The target was the 30S ribosomal protein S17e from Haloarcula, with this sequence: MDADPQEIIDAGDRLLAEYPELFTEQYETNTRLVQRLVGVDSFRIRTRLTGYITRKKRTGNGTQR

The starting design was a minibinder of 91 residues: SNEEEFRENGRKILAAQKEMVNVMSDFADDLGISSKTKNALLAESKAKMQQAIEKNKDKDSPDEFLVDTVGDQAQTMREFMRRVRKLHAAQ

Predicted starting complex, target first:
């Protein structure tokens, strides 16, 4: 996986769909979960993926309408 | 409370385990692995995932319990996927 924004969005959406209750609104917890679930070696990719997932948890669940 | 957070994270772990098992089952099906072989490999992986829960339930913090258990379970799932890919390639 590279840092292409669409690939980050697609990977984040897949993780959120597969693990709907796992991720939190806390960036620090989510970055550890992403590292363990995906095993991404790139700090830039991990940070962007985690940032996307965290933003979706903070805004998308119950507040997107 | 600390106790309540441990219980909640236990629930999250079990939900994640269920979804990992679904992903593993679908992967084996997609690669044409027989039901007999698939079920044997899944049973082995589920046992390891349960062992990860028992190993990590005594962690000092609820976050360590959650992260370390899910991490061990994800490693088990990666091992399952590797074994299924090897079986598929041997077909």
């Amino acid at each position: 996986m590279d840092a292409d924004p669409q690939e980050i969005i697609d990977a984040g959406d897949r993780l959120l769909a597969e693990y709907p209750e796992l991720f939190t609104e806390q960036y620090e917890t989510n970055t550890r979960l992403v590292q363990r679930l995906v095993g991404v070696d790139s700090f830039r990719i991990r940070t962007r993926l985690t940032g996307y997932i965290t933003r979706k948890k903070r805004t998308g669940n119950g507040t997107q309408r | 409370s600390n106790e309540e957070e441990f219980r909640e994270n236990g629930r999250k772990i079990l939900a994640a385990q269920k979804e990992m098992v679904n992903v593993m089952s679908d992967f084996a099906d997609d690669l044409g692995i027989s039901s007999k072989t698939k079920n044997a490999l899944l049973a082995e992986s589920k046992a390891k995932m349960q062992q990860a829960i028992e190993k990590n339930k005594d962690k000092d913090s609820p976050d360590e319990f959650l992260v370390d258990t899910v991490g061990d379970q994800a490693q088990t799932m990666r091992e399952f996927m590797r074994r299924v890919r090897k079986l598929h390639a041997a077909q």

The site on the target took in the helical residues E18, T29, R32, L33, R36 and L37, along with a loop running from Y19 to T24. Its leucines and tyrosine offered nonpolar surface, while its arginines offered positive charge and hydrogen-bond donors. All the complexes described here were modeled, so the outcomes drawn from them are predictions rather than measurements. Each step made one or more substitutions in the best design so far and was compared with that design.

The first step was V67→W, which put a bulky indole on binder helix 3. The valine had no assignable partners, because the starting design could not be placed reliably on the target. Versus the start, the V67→W variant was predicted to be the weaker binder. Its placement was also uncertain, so contacts could not explain the result.

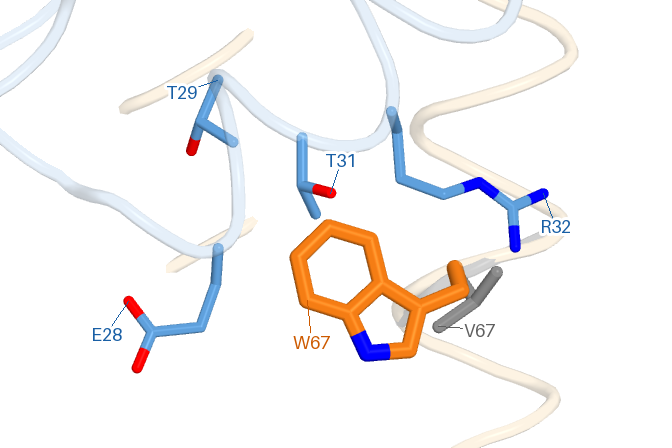
V67→W near target T29 and R32, with the old binder laid onto the new pose, the old side chain in gray, the new one in orange and target residues in blue. These views use one predicted model apiece and draw its polar contacts as dashes; the text follows the consensus of the predictions, so the two can differ.

Next, M20→F/V67→Y introduced aromatic rings on binder helices 1 and 3, replacing residues whose contacts were unknown. This variant was expected to bind the target less avidly than the starting design. It found no dependable position on the target, and the effects of the two rings could not be separated.

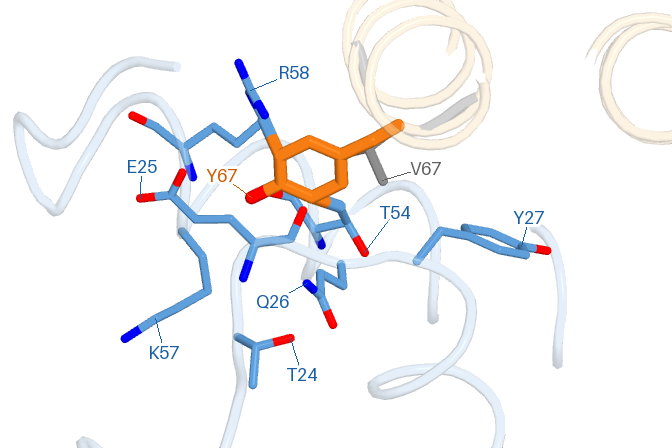
V67→Y near target T24, Y27 and K57, with the old binder laid onto the new pose.

V70→M exchanged a short, branched side chain on binder helix 3, also without known partners, for a longer and more flexible one. Basically, V70→M pushed predicted binding downward. The modeled complex stayed too uncertain to show why.

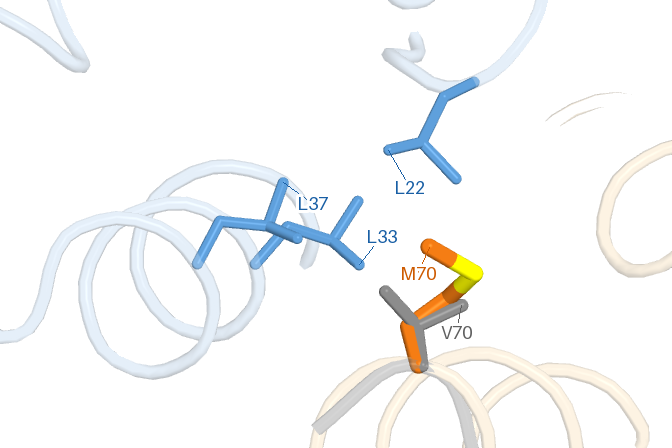
V70→M on the binder, with target L22, L33 and L37.

E19→L/R78→L replaced charged residues on binder helices 1 and 3 with leucines. Neither original residue had a contact that could be trusted. All told, the variant was computed to bind the target more weakly. The added nonpolar surface brought no well-defined binding mode, and neither substitution could be singled out as the cause.

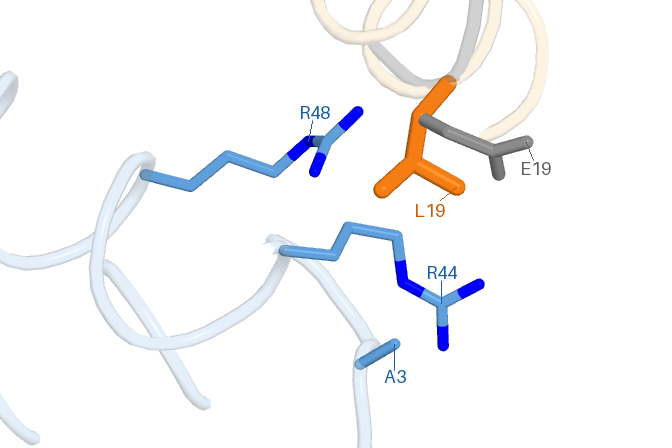
E19→L near target A3, R44 and R48, with the old binder superposed on the new pose.

R78→W changed the same binder arginine on its own, its partners still undefined. For R78→W, the predicted binding verdict was unfavorable. There was again no reliable interface to interpret, and the starting sequence remained the best design so far.

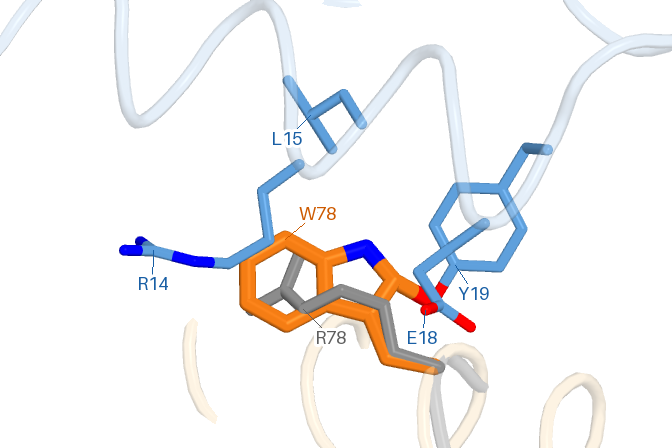
R78→W near target R14, L15, E18 and Y19, with the old binder laid onto the new pose.

V23→I added a single carbon to a valine on binder helix 1 that had no established contacts. Applied to this binder, V23→I was predicted to be highly beneficial for binding, and it was carried forward. The complex now had a credible geometry, in which I23 just grazed target Y19. Isoleucine keeps valine's branching while reaching a little farther, which may have helped seat the helix, although so light a contact hardly explains so large a gain.

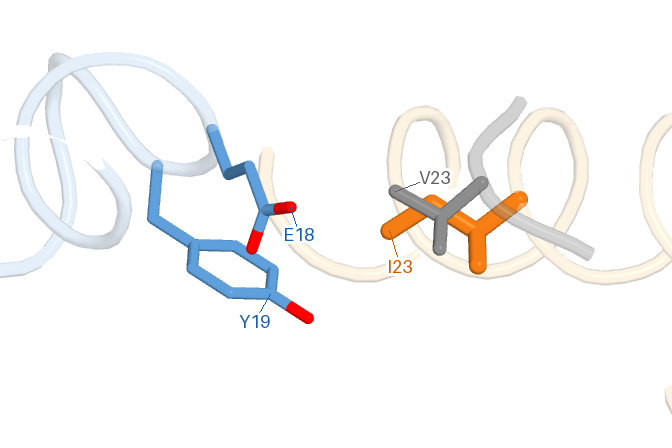
V23→I on the binder, beside target E18 and Y19.

E64→D shortened an acidic side chain on binder helix 3 that had only brushed target R32. Versus the best design so far, the E64→D variant was predicted to be the stronger binder, and the substitution was kept. D64 formed a salt bridge with R32. Since the charge was unchanged, the likely reason was geometry: the shorter, less flexible aspartate held its carboxylate where the arginine could meet it.

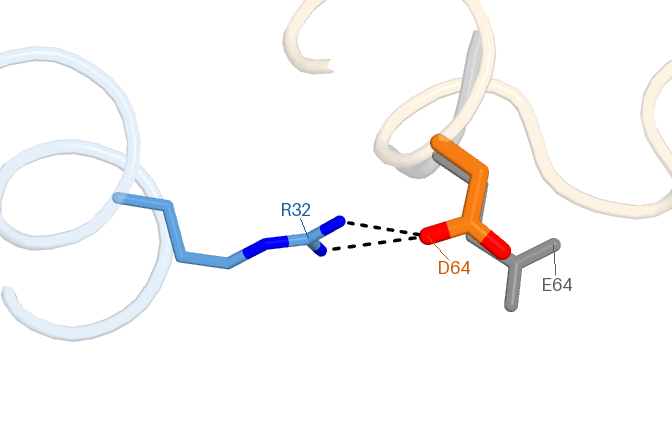
E64→D on the binder, with target R32.

V21→L enlarged a residue on binder helix 1 that made no lasting contact with the target. The variant was expected to bind about as well as the best design so far, and it was not adopted. The leucine also stayed clear of the target, which probably explains why the extra bulk mattered little.

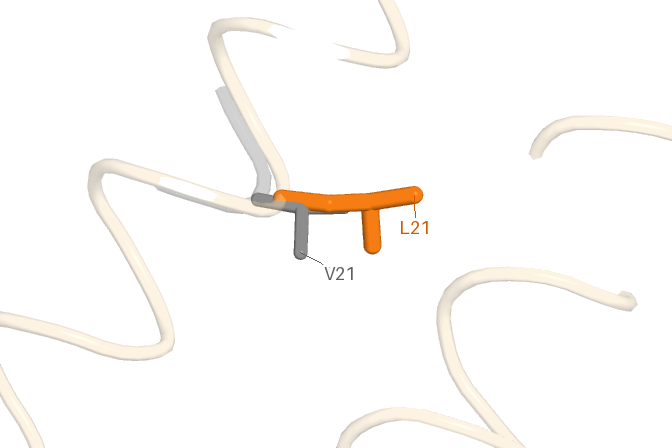
V21→L on the binder, with no target residue close enough to draw.

D63→Y/V67→E altered two residues of binder helix 3. D63 had been hydrogen-bonded to target T29, and V67 had rested against target R32 and L33. In the predictions, the pair pushed binding sharply downward. The binder no longer took up a reliable position. Losing the hydrogen bond or setting a charge against a leucine could each have been costly, but this step did not distinguish them.

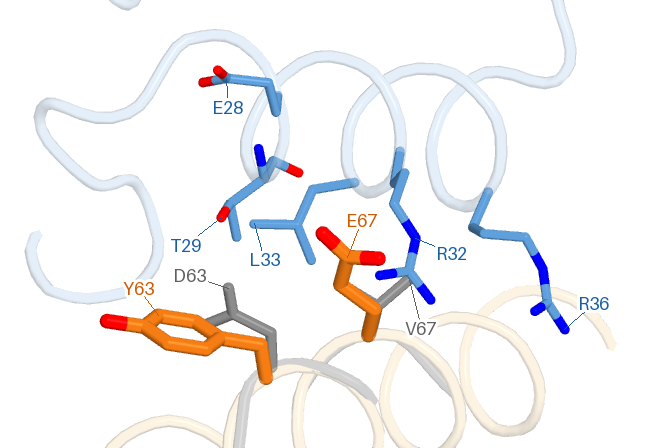
D63→Y/V67→E near target T29, R32 and L33, with the variant laid onto the earlier design's pose.

In D72→Y/A74→E, the outgoing binder aspartate had formed a salt bridge with target R36, and the alanine had sat against target L37. All told, this variant was predicted to bind far more weakly. Y72 had no persistent partner, while E74 still lay against L37, a poor chemical match for a carboxylate.

Other contacts shifted too. Binder D68 switched its salt bridge from target R32 to R36, and binder V67 gained packing and a backbone hydrogen bond with R36. Binder G71 and R78 lost their hydrogen bonds to that residue. This suggested that helix 3 had settled less favorably, though neither substitution could be blamed alone.

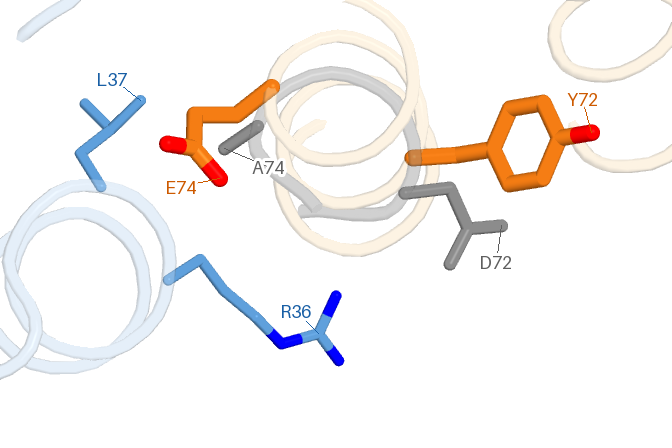
D72→Y/A74→E on the binder, with target R36 and L37.

D64→N replaced the binder aspartate that paired with target R32 with a neutral amide of nearly the same shape. The computed verdict on binding was unfavorable, so D64 stayed. N64 still reached R32, but through a hydrogen bond instead of a salt bridge. Together with the earlier glutamate, this implied that the position benefited from both a short side chain and a negative charge.

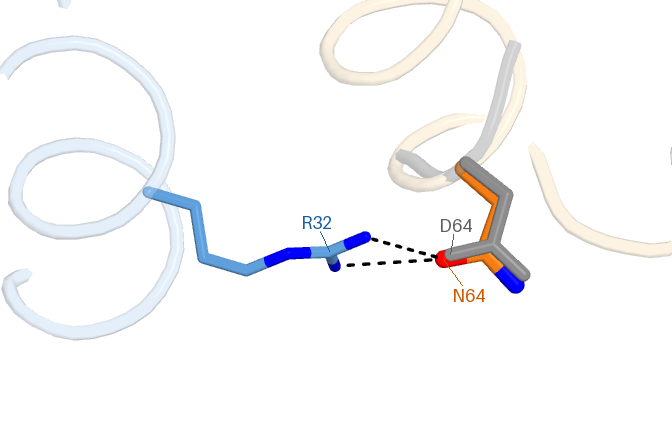
D64→N on the binder, beside target R32.

V67→S/D72→N put neutral polar residues on binder helix 3, where V67 had leaned on target R32 and L33 and D72 had paired with target R36. Applied to this binder, the pair was predicted to be severely detrimental to binding. No trustworthy arrangement of the complex remained. Serine would cover L33 less well than valine, a plausible cause, but the simultaneous loss of charge at position 72 left the attribution open.

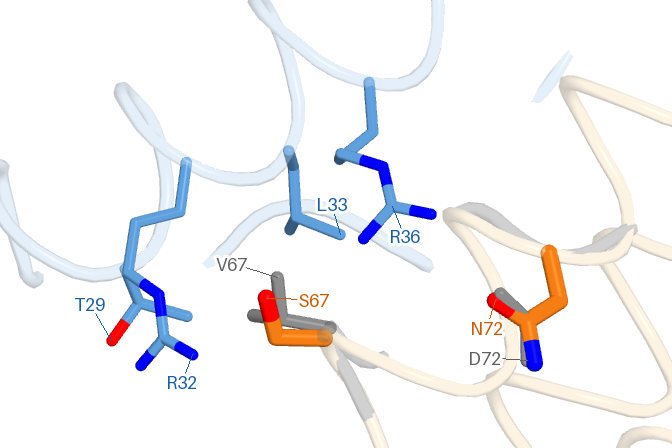
V67→S/D72→N near target R32, L33 and R36, with the variant superposed on the earlier design's pose.

E19→S/Q75→E removed an acid from binder helix 1 and added one to helix 3. Binder E19 had lain against target Y19, whereas Q75 had no consistent partner. Versus the best design so far, this variant was modeled as the stronger binder, and both substitutions were carried forward.

S19 kept the contact with target Y19 and added a hydrogen bond to the backbone of target E18. E75 formed a salt bridge with target R36, and binder L66 came to rest on target L33. A small hydroxyl group suits close approach to a backbone, and an acid suits an arginine, so either substitution might have contributed.

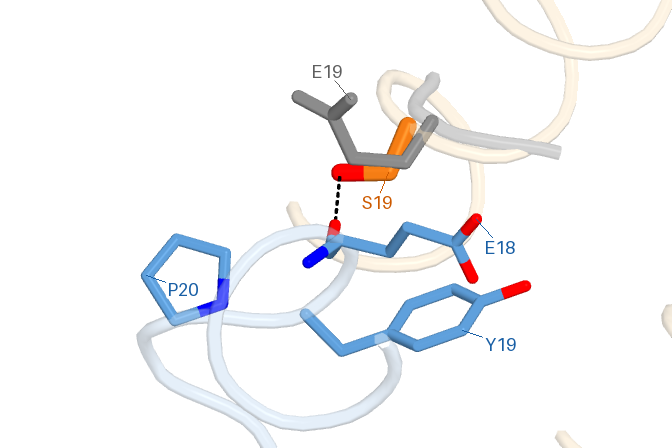
E19→S on the binder, with target E18, Y19 and P20.

Q73→M placed a nonpolar side chain on binder helix 3, where the glutamine had made no regular contact with the target. The variant was expected to bind about as avidly as the best design so far, and Q73 was retained. Methionine found no partner either, which suggested that this position lay outside the helix's binding face.

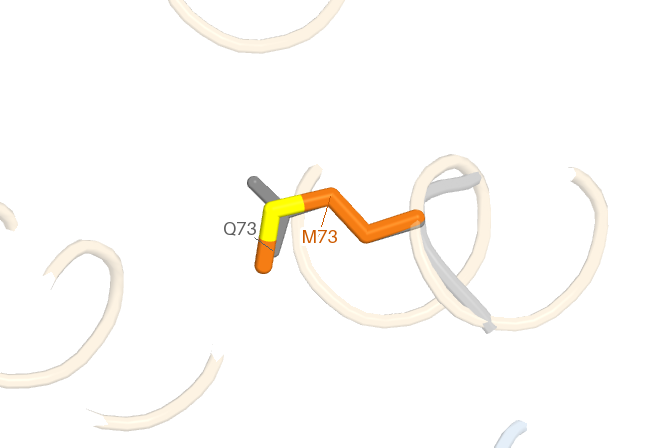
Q73→M on the binder, with no target residue near enough to show.

S35→D added a negative charge to binder helix 2, at a serine with no stable target contact. Basically, S35→D left predicted binding where it was, and it was set aside. The aspartate did not engage the target, so it was presumably too distant to benefit from the site's arginines.

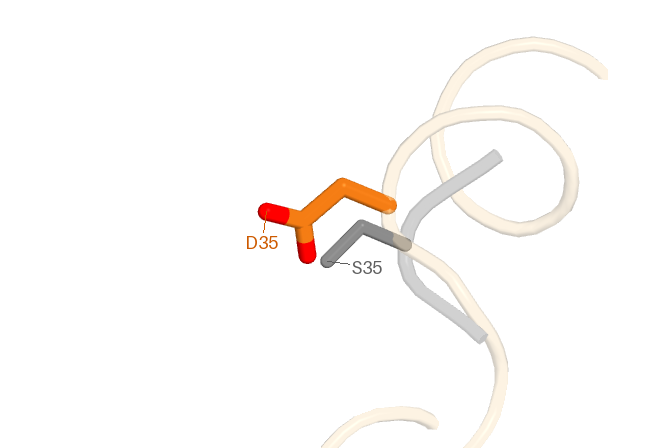
S35→D on the binder, with no target residue within drawing range.

E75→Y swapped the binder glutamate that bridged to target R36 for an aromatic residue. All told, the variant was predicted to bind about the same, and E75 stayed. Y75 made no sustained contact, and the backbone hydrogen bond between binder G71 and R36 also disappeared. The E75 salt bridge therefore seemed dispensable, hinting that S19 may have mattered more in the earlier paired gain.

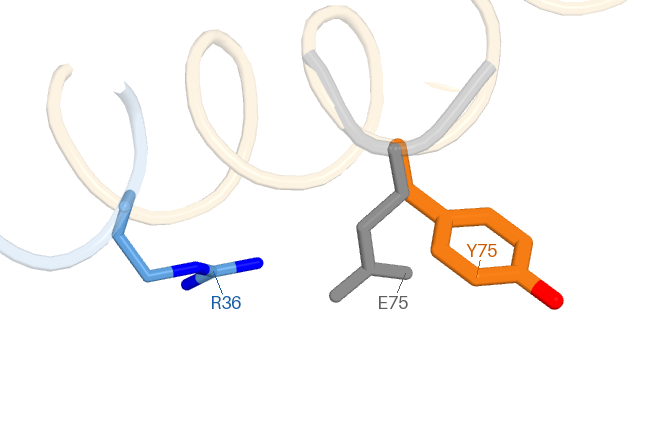
E75→Y on the binder, with target R36.

D72→L put a nonpolar side chain in place of the binder aspartate that formed a salt bridge with target R36. For D72→L, the predicted binding verdict was neutral, and the substitution was not kept. L72 only skimmed R36, and both the binder D68 salt bridge to target R32 and the binder G71 hydrogen bond to R36 were lost. Binder E75 and D64 may have been enough to satisfy the arginines. This tolerance cast suspicion on A74→E and V67→S in the earlier pairs, although those were tested before E75 was present.

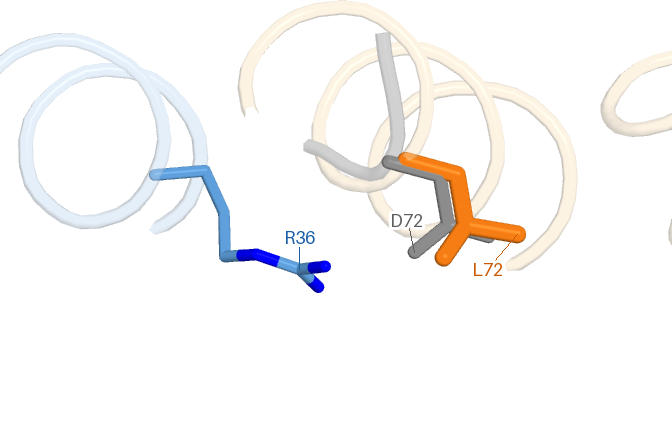
D72→L on the binder, beside target R36.

The best design overall carried E19→S/V23→I/E64→D/Q75→E and had this sequence: SNEEEFRENGRKILAAQKSMVNIMSDFADDLGISSKTKNALLAESKAKMQQAIEKNKDKDSPDDFLVDTVGDQAETMREFMRRVRKLHAAQ

It was predicted to bind far better than the start, through an interface that was modeled with confidence.

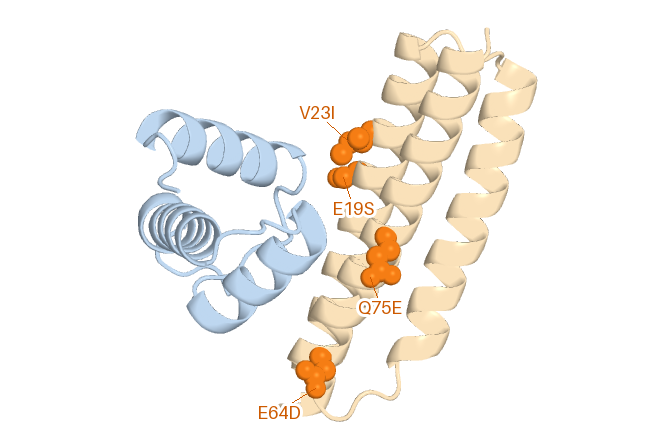
The whole final complex, with the target in pale blue, the binder in pale orange and the side chains that differ from the start as orange spheres.

Against this target, the predictions favored a binder that engaged the site with two helices. On helix 1, binder S19 and M20 lay against target Y19, with the small serine also bonding to the backbone of target E18. Position 23 favored isoleucine over valine, and in the final complex I23 rested against E18.

On helix 3, the favored design covered the target's leucines with compact nonpolar residues. Binder L66 and V67 met target L33, binder V70 met target L22, L33 and L37, and binder A74 met L37. Polar contacts bordered this patch. Binder D63 was hydrogen-bonded to target T29, and binder D64 and D68 paired with target R32. Target R36 took salt bridges from binder D72 and E75, plus backbone-mediated hydrogen bonds from binder G71 and R78. The clearest preference among the acids was for aspartate at position 64, whereas either D72 or E75 could be replaced individually at little predicted cost.

The predictions argued against lengthening or neutralizing D64, and against combinations that put polar or charged residues at binder positions 67 or 74. Larger residues at 67 and 70 and replacements of R78 also fared worse, though only in a design whose placement was uncertain. Substitutions at positions 21, 35 and 73, which did not engage the target, offered no predicted benefit. What the models rewarded was a close nonpolar fit over the leucines and Y19, edged by acids placed to meet the target's arginines.